# Reading the mutants of a nanobody against aspartate 1-decarboxylase

The target is aspartate 1-decarboxylase: MQFEMLYSKIHRAKVSDANLNYVGSITIDKTLAQSANLLAGMKVEIVNINNGERFSTYVIYGDKKGEICLNGAAARKVQIGDIIIIIAYATYTHNELEHYKPTIVQVNESNQILSITNEV

The starting nanobody, numbered sequentially like the target: EVQVVESGGGLVQPGGSLRLSCAASGFSSGTSVQVIGWYRQAPGNQHERVAIITNMGRTFYPDSVKGRFTISRDNAKNTGYLQMNSLKSEDTAVYYCATSILEGRGVYEEYWGQGTQVTVSS

Modelled complex:
Amino acid sequence: MQFEMLYSKIHRAKVSDANLNYVGSITIDKTLAQSANLLAGMKVEIVNINNGERFSTYVIYGDKKGEICLNGAAARKVQIGDIIIIIAYATYTHNELEHYKPTIVQVNESNQILSITNEV
Amino acid sequence: EVQVVESGGGLVQPGGSLRLSCAASGFSSGTSVQVIGWYRQAPGNQHERVAIITNMGRTFYPDSVKGRFTISRDNAKNTGYLQMNSLKSEDTAVYYCATSILEGRGVYEEYWGQGTQVTVSS
């Protein structure tokens, strides 16, 4: 038996840029993405708190501190300054859930890491 | 009042080592230090994040210092440390410590130190 579970979440990050001219993706400050165990190319769901949009894209690492840039079609779903939740799910077997530790990252308004926890 | 104080800066020769300390104090009961980060700024440059250590002990470094710098923490003393080895002239900067403090359920505050000068002379 397998369950789709929260794997990782970046909670209430601020969109720093939006660019229609790039390939569809979300560019995330590499340190922030790695702290959330988000791999380059990993599928994520984005929830936009400001407008209620929910959509999927994939992760690209960015070099700018605090960078969160929605690219391509995803740029149409946000405005700069919007607050989003970046969510990755994974499929777990029952045995894997015995040591289930999702990664939850809290950030400040500049997308700098405030804390990391392993509890829903 | 919460205070964050850096120490351990100074003048060092290329190839040398320094250990910076970041002491946080002045907490009320029930608060805790979460993330400790080290940042640096050289004249004419932007702030560079050089190390962070999370409340769970995970560490992150940019490529510019990876393998040379090591961040650690002593939670009993609310102190973070940055061990800097194999120092180069490009490491010359003012180094700042920043801490995040959990002051209540879901309430985080950030505190920055005054900065400490590190000079690597050629």
């Amino acid at each position: 038996m397998q369950f789709e579970m929260l794997y990782s979440k970046i909670h209430r990050a601020k969109v720093s840029d939006a660019n229609l001219n790039y390939v569809g993706s979300i560019t995330i400050d590499k340190t922030l993405a790695q702290s959330a165990n988000l791999l380059a190319g990993m599928k994520v769901e984005i929830v936009n708190i400001n407008n209620g949009e929910r959509f999927s894209t994939y992760v690209i690492y960015g070099d700018k501190k605090g960078e969160i840039c929605l690219n391509g079609a995803a740029a149409r779903k946000v405005q700069i300054g919007d607050i989003i939740i970046i969510i990755a799910y994974a499929t777990y077997t029952h045995n894997e859930l015995e040591h289930y530790k999702p990664t939850i990252v809290q950030v400040n308004e500049s997308n700098q890491i405030l804390s990391i926890t392993n509890e829903v | 009042e919460v205070q964050v104080v850096e120490s351990g800066g100074g003048l060092v020769q290329p190839g040398g080592s320094l250990r910076l300390s970041c002491a946080a104090s002045g907490f009320s009961s029930g608060t805790s230090v979460q993330v400790i980060g080290w940042y640096r700024q050289a004249p004419g440059n932007q702030h560079e994040r050089v190390a962070i250590i999370t409340n769970m002990g995970r560490t992150f470094y940019p490529d510019s210092v990876k393998g040379r710098f090591t961040i650690s923490r002593d939670n009993a003393k609310n102190t973070g440390y940055l061990q800097m080895n194999s120092l180069k002239s490009e490491d010359t900067a003012v180094y700042y410590c920043a801490t995040s403090i959990l002051e209540g359920r879901g309430v985080y505050e950030e505190y920055w130190g005054q900065g400490t000068q590190v000079t690597v002379s050629s």

Every structure here is generated by a model, and every effect on binding is computed from those structures rather than measured.

## 1. R58I

Arg58, in the binder's CDR2, hydrogen-bonds to target Asn37 and to the backbone of target Gln34 and Ser35. What happens when isoleucine takes its place?

Prediction: The modelled interface deteriorates sharply, and no reliable binding pose emerges. Isoleucine's side chain cannot donate hydrogen bonds, so the mutation probably removes a polar anchor.

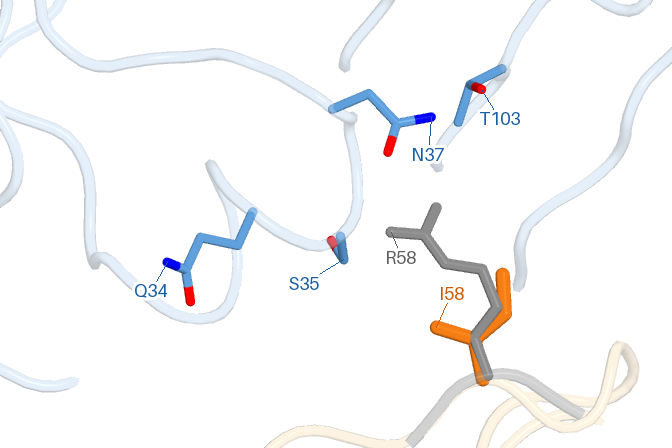
R58I near target Gln34, Ser35 and Asn37, with the old side chain gray, the new one orange and target residues blue. Throughout, dashed lines are the polar contacts of just the one model drawn; the text counts only contacts that most of the models share.

## 2. I52H

Binder Ile52, also in CDR2, rests against Thr31 in a target helix. How does histidine fare there?

Prediction: By the model, this mutant is far less likely to bind, and its placement is uncertain. A polar ring may fit poorly in a space that accommodates a branched hydrocarbon.

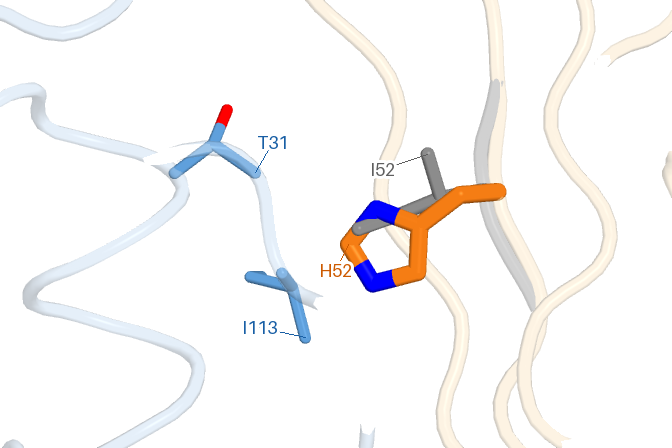
I52H overlaid on the parent's pose, beside target Thr31 and Ile113.

## 3. N55E

Asn55 of CDR2 forms a hydrogen bond with the backbone of target Ile116. What does a change to glutamate do?

Prediction: Binding becomes much less likely by the model, which finds no dependable pose. Glutamate is longer, charged and lacks asparagine's hydrogen-bond donor, any of which could spoil the backbone contact.

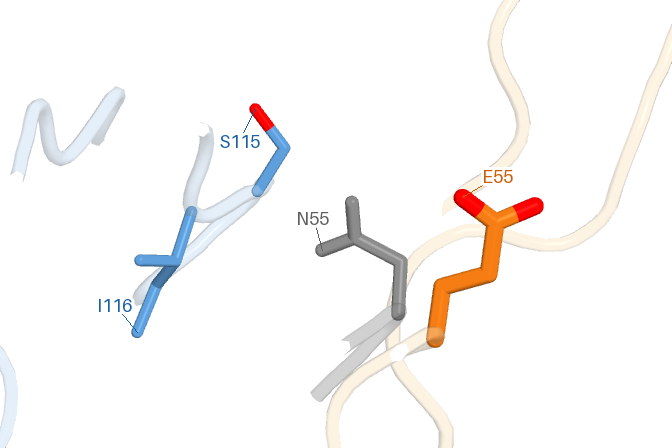
N55E overlaid on the parent's pose, with target Ser115 and Ile116.

## 4. E110S

In CDR3, Glu110 hydrogen-bonds to target Asn108 and lies against both that residue and target Leu114. What follows from swapping it for serine?

Prediction: The modelled interface deteriorates greatly. The mutant cannot be placed with confidence, perhaps because serine is too short to cover this patch.

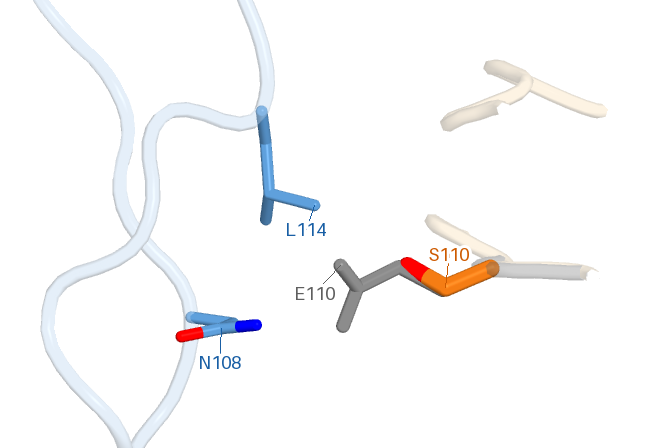
E110S overlaid on the parent's pose, next to target Asn108 and Leu114.

## 5. S100L

Ser100 of CDR3 sits against target Leu114 and hydrogen-bonds to its backbone. How does leucine compare?

Prediction: The mutant is far less likely to bind, by the model, and has no trustworthy pose. Although a neighbouring leucine might seem a good partner, the mutation removes serine's hydroxyl and probably crowds the target strand.

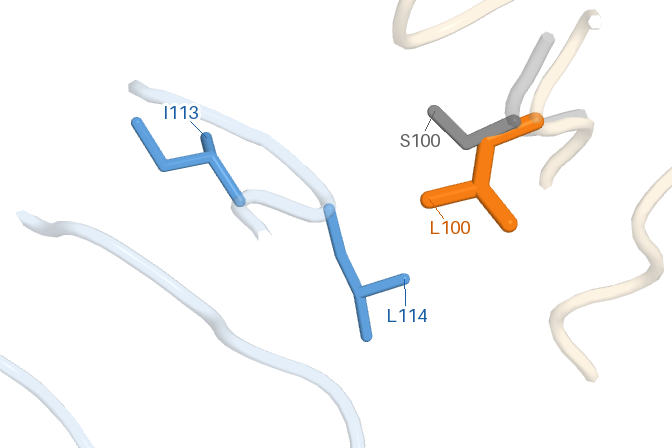
S100L beside target Ile113 and Leu114.

## 6. E103L+E110L

The parent sequence is still the starting one, in which Glu103 has no lasting target contact and Glu110 meets target Asn108 and Leu114. What if both CDR3 glutamates become leucine?

Prediction: The modelled interface improves, and this mutant becomes the parent sequence. Leu110 gives up the hydrogen bond and leans on target Gln112, while Leu103 makes no steady contact. Added nonpolar surface or reduced negative charge could be responsible, but neither mutation can be credited alone.

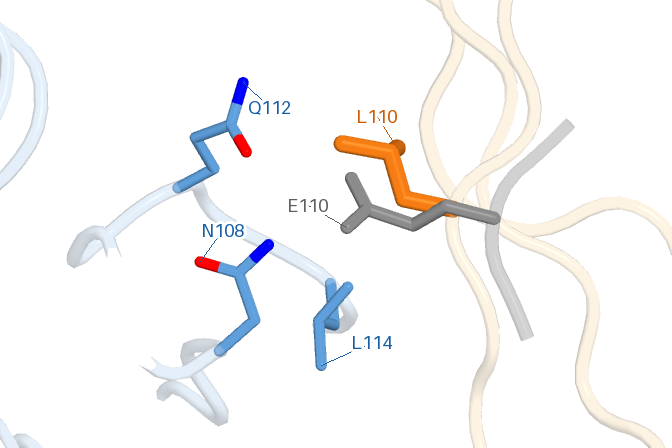
E110L among target Asn108, Gln112 and Leu114.

## 7. Q34S+N55G

In the parent sequence, the binder's Gln34 in CDR1 hydrogen-bonds to target Ser115, and its Asn55 to the backbone of target Ile116. What is the effect of shrinking them to serine and glycine?

Prediction: A large deterioration of the modelled interface follows, leaving no reliable pose. Both hydrogen bonds may be lost, and glycine may loosen CDR2. This agrees with N55E, though the two mutations' shares cannot be separated.

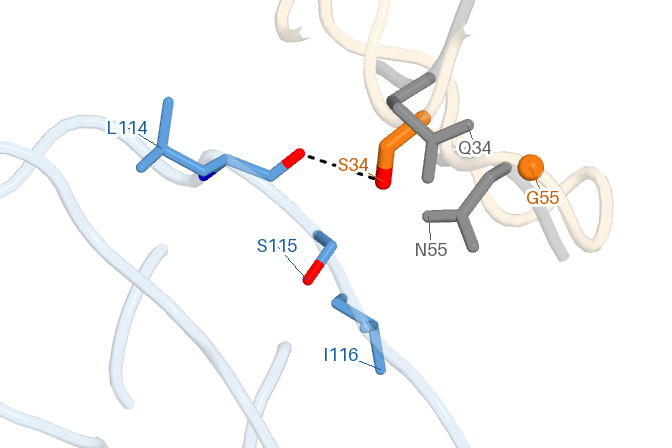
Q34S+N55G along target Leu114, Ser115 and Ile116.

## 8. S100R+L110F

Binder Ser100 holds the backbone of target Leu114, and binder Leu110 touches target Gln112. How do arginine and phenylalanine perform in their places?

Prediction: By the model, the pair makes binding much less likely, and no convincing complex forms. As with S100L, bulk at position 100 is a plausible cause, but Phe110 could also contribute.

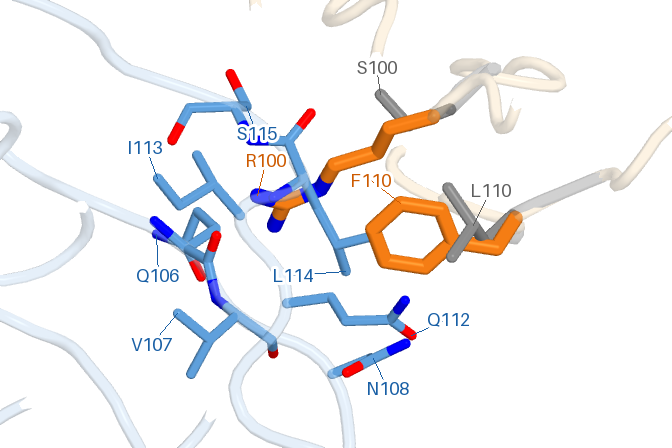
S100R+L110F overlaid on the parent's pose, near target Gln106, Asn108, Gln112 and Leu114.

## 9. T31S

The binder's own Thr31, in CDR1, has no steady contact with the target. Does trimming it to serine matter?

Prediction: The modelled interface is essentially unchanged, and the parent sequence keeps threonine. Ser31 makes no lasting contact either, so the missing methyl group seems to matter little.

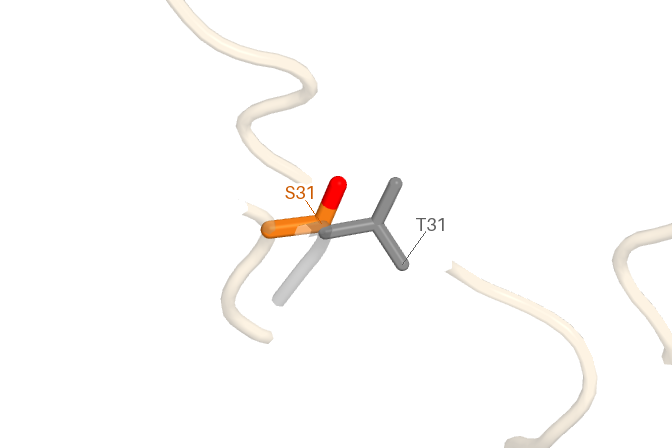
T31S on the binder, with no target residue close enough to draw.

## 10. M56I

Met56 of CDR2 only grazes target Ile116 and Asn118. What does isoleucine do here?

Prediction: This mutant is more likely to bind, by the model, and M56I joins the parent sequence. Ile56 settles against target Ile116. Elsewhere, binder Gln34 gains close contact with target Ser115, while binder Tyr108 loses its hydrogen bond to that serine. A compact, less flexible hydrocarbon probably suits Ile116 better than methionine does.

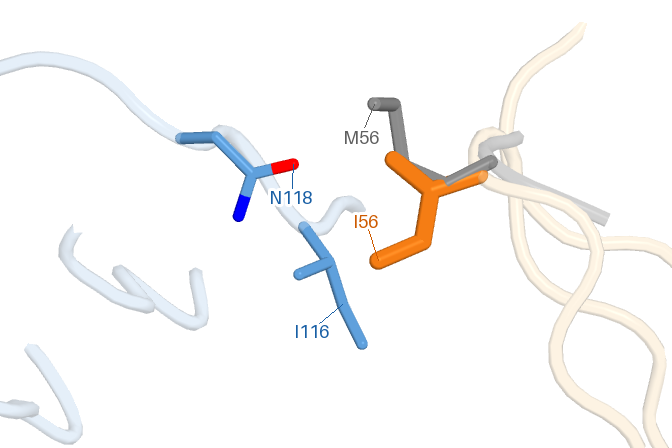
M56I with target Ile116 and Asn118.

## 11. F60H

Phe60 of CDR2 lies across the target's helical residues Thr31, Gln34 and Ser35. What happens when its ring is exchanged for histidine's?

Prediction: The modelled interface deteriorates severely. His60 touches the same residues and even adds a hydrogen bond to target Ser35, so the contacts alone do not explain the result. Shielding a polar ring from water may cost more than the new bond returns.

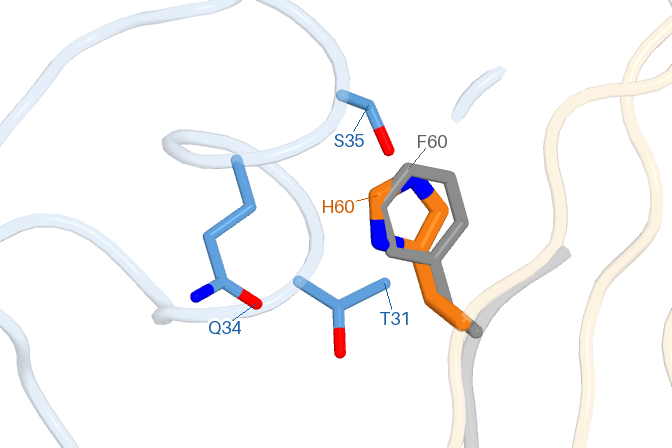
F60H against target Thr31, Gln34 and Ser35.

## 12. I56N

Binder Ile56 makes a nonpolar contact with target Ile116. How does asparagine, similar in size but polar, compare?

Prediction: Binding is less likely, by the model. Asn56 hydrogen-bonds to target Asn118 but leaves Ile116, and binder Gln34 no longer nestles against target Ser115. Hydrophobic contact appears to be worth more here than a hydrogen bond.

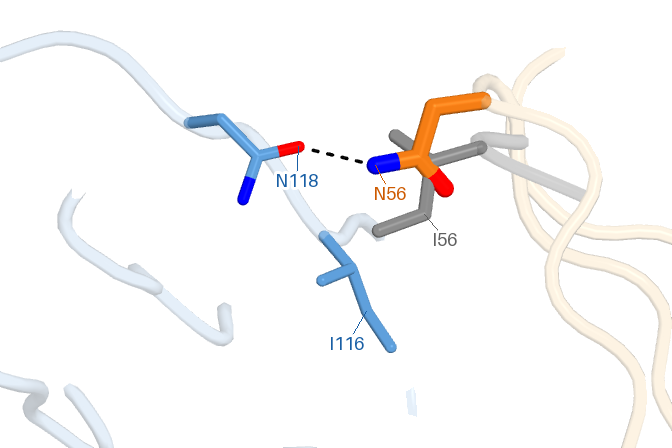
I56N near target Ile116 and Asn118.

## 13. F60L+L110I

Binder Phe60 covers target Thr31, Gln34 and Ser35, while binder Leu110 now only brushes target Asn108, Gln112 and Leu114. What comes of two swaps that keep both positions hydrophobic?

Prediction: Together they cause the modelled interface to deteriorate greatly. Leu60 loses target Thr31, and Ile110 rests on target Gln112 and Leu114. The hydrogen bond to target Ser115 passes from binder Gln34 to Tyr108, and binder Val35 parts from target Leu114. Reduced coverage of the helix may be to blame, although neither mutation is tested alone.

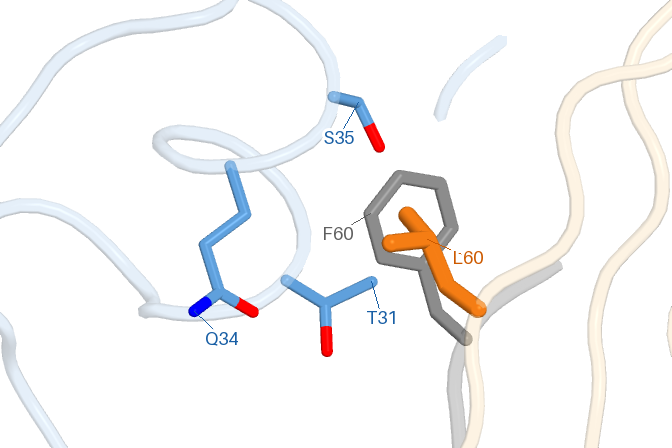
F60L beside target Thr31, Gln34 and Ser35.

## 14. T54Y

Thr54 of CDR2 is in contact with target Ile116. What if it becomes tyrosine?

Prediction: The model finds this mutant far less likely to bind and cannot settle on a pose. There is probably too little room for a large ring where threonine sits.

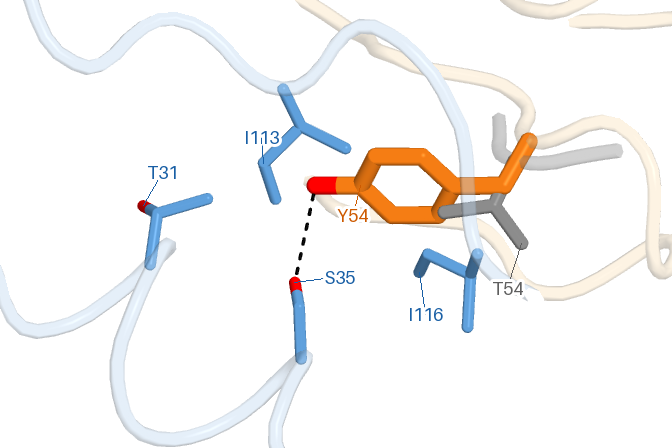
T54Y with target Thr31, Ser35, Ile113 and Ile116.

## 15. L110N

Binder Leu110 lightly touches target Asn108, Gln112 and Leu114. How does asparagine fare on this partly polar patch?

Prediction: The modelled interface deteriorates steeply, even though Asn110 hydrogen-bonds to target Asn108 as glutamate did. Serine also fared badly here, which suggests that short polar side chains lack the carbon surface offered by leucine or by glutamate's longer stem.

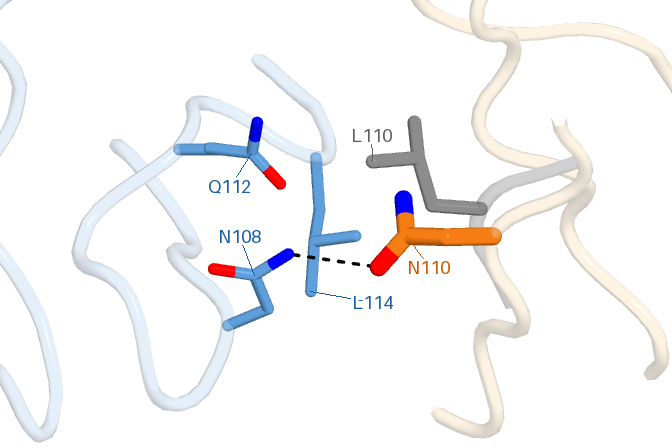
L110N among target Asn108, Gln112 and Leu114.

## 16. F60Y

The ring of binder Phe60 spans target Thr31, Gln34 and Ser35. What does adding a hydroxyl do?

Prediction: By the model, the tyrosine mutant is less likely to bind, though the drop is smaller than with histidine. Tyr60 keeps target Thr31 and Ser35 but loses Gln34, perhaps because accommodating the hydroxyl shifts the ring.

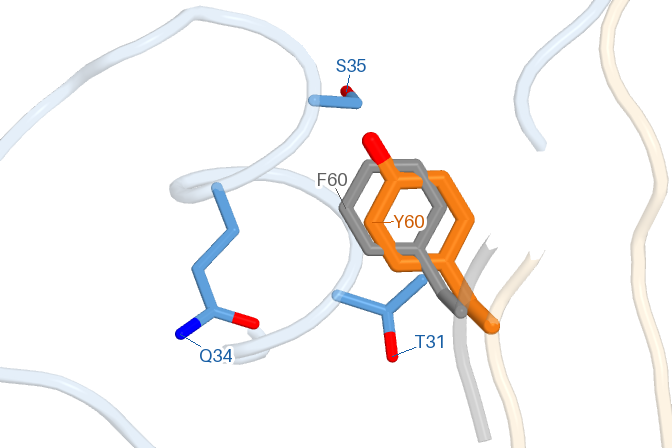
F60Y next to target Thr31, Gln34 and Ser35.

## 17. L102K

Leu102 of CDR3 has no persistent contact with the target. What is the effect of placing lysine there?

Prediction: The modelled interface improves, and L102K is carried forward. Lys102 has no steady partner either, so contacts do not explain the gain. A change in overall charge or in the loop's preferred shape is possible.

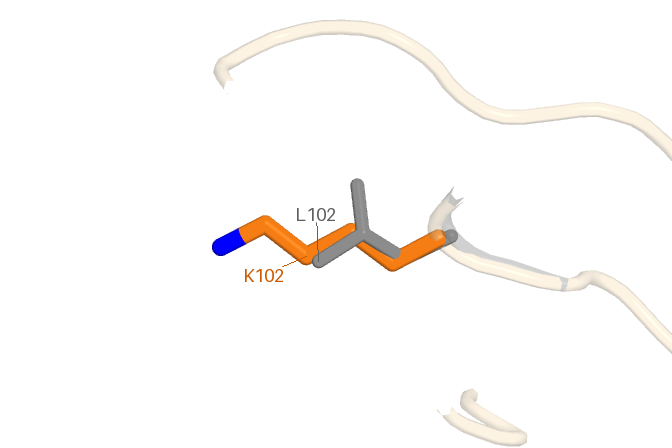
L102K on the binder, with no target residue near enough to show.

## What this target wants from a binder

The best design overall carries M56I+L102K+E103L+E110L. Its predicted pose is confident, and by the model it is far more likely to bind than the starting nanobody.

Its sequence: EVQVVESGGGLVQPGGSLRLSCAASGFSSGTSVQVIGWYRQAPGNQHERVAIITNIGRTFYPDSVKGRFTISRDNAKNTGYLQMNSLKSEDTAVYYCATSIKLGRGVYELYWGQGTQVTVSS

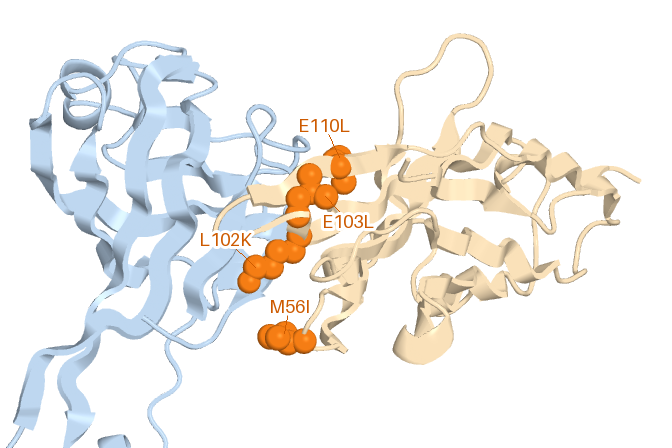
The whole final complex, with the target pale blue, the binder pale orange and side chains that differ from the start as orange spheres.

The predictions favor a binder that grips two surfaces. Along the target's Leu114 to Ile116 strand, they favor small polar side chains that bond to the backbone, namely binder Ser100 and Asn55. Around these, compact Thr54 and hydrophobic Ile56 meet target Ile116, binder Val35, Tyr108 and Leu110 gather around target Leu114, and binder Gln34 hydrogen-bonds to target Ser115.

On and around the target helix, they favor an unmodified phenyl ring at binder position 60, and Arg58 for its hydrogen bonds to the target backbone and Asn37. Isoleucine is preferred to histidine at binder position 52, although its direct contact is absent from the final complex. Framework Arg49 forms a salt bridge with target Asp29, but no mutant tests its importance.

The predictions argue against bulk at binder positions 54 and 100, against replacing Asn55 or Arg58, and against trading nonpolar contact for a hydrogen bond at 56, 60 or 110. Away from the contacts, they favor Lys102 and accept Leu103, for reasons the modelled structures leave open.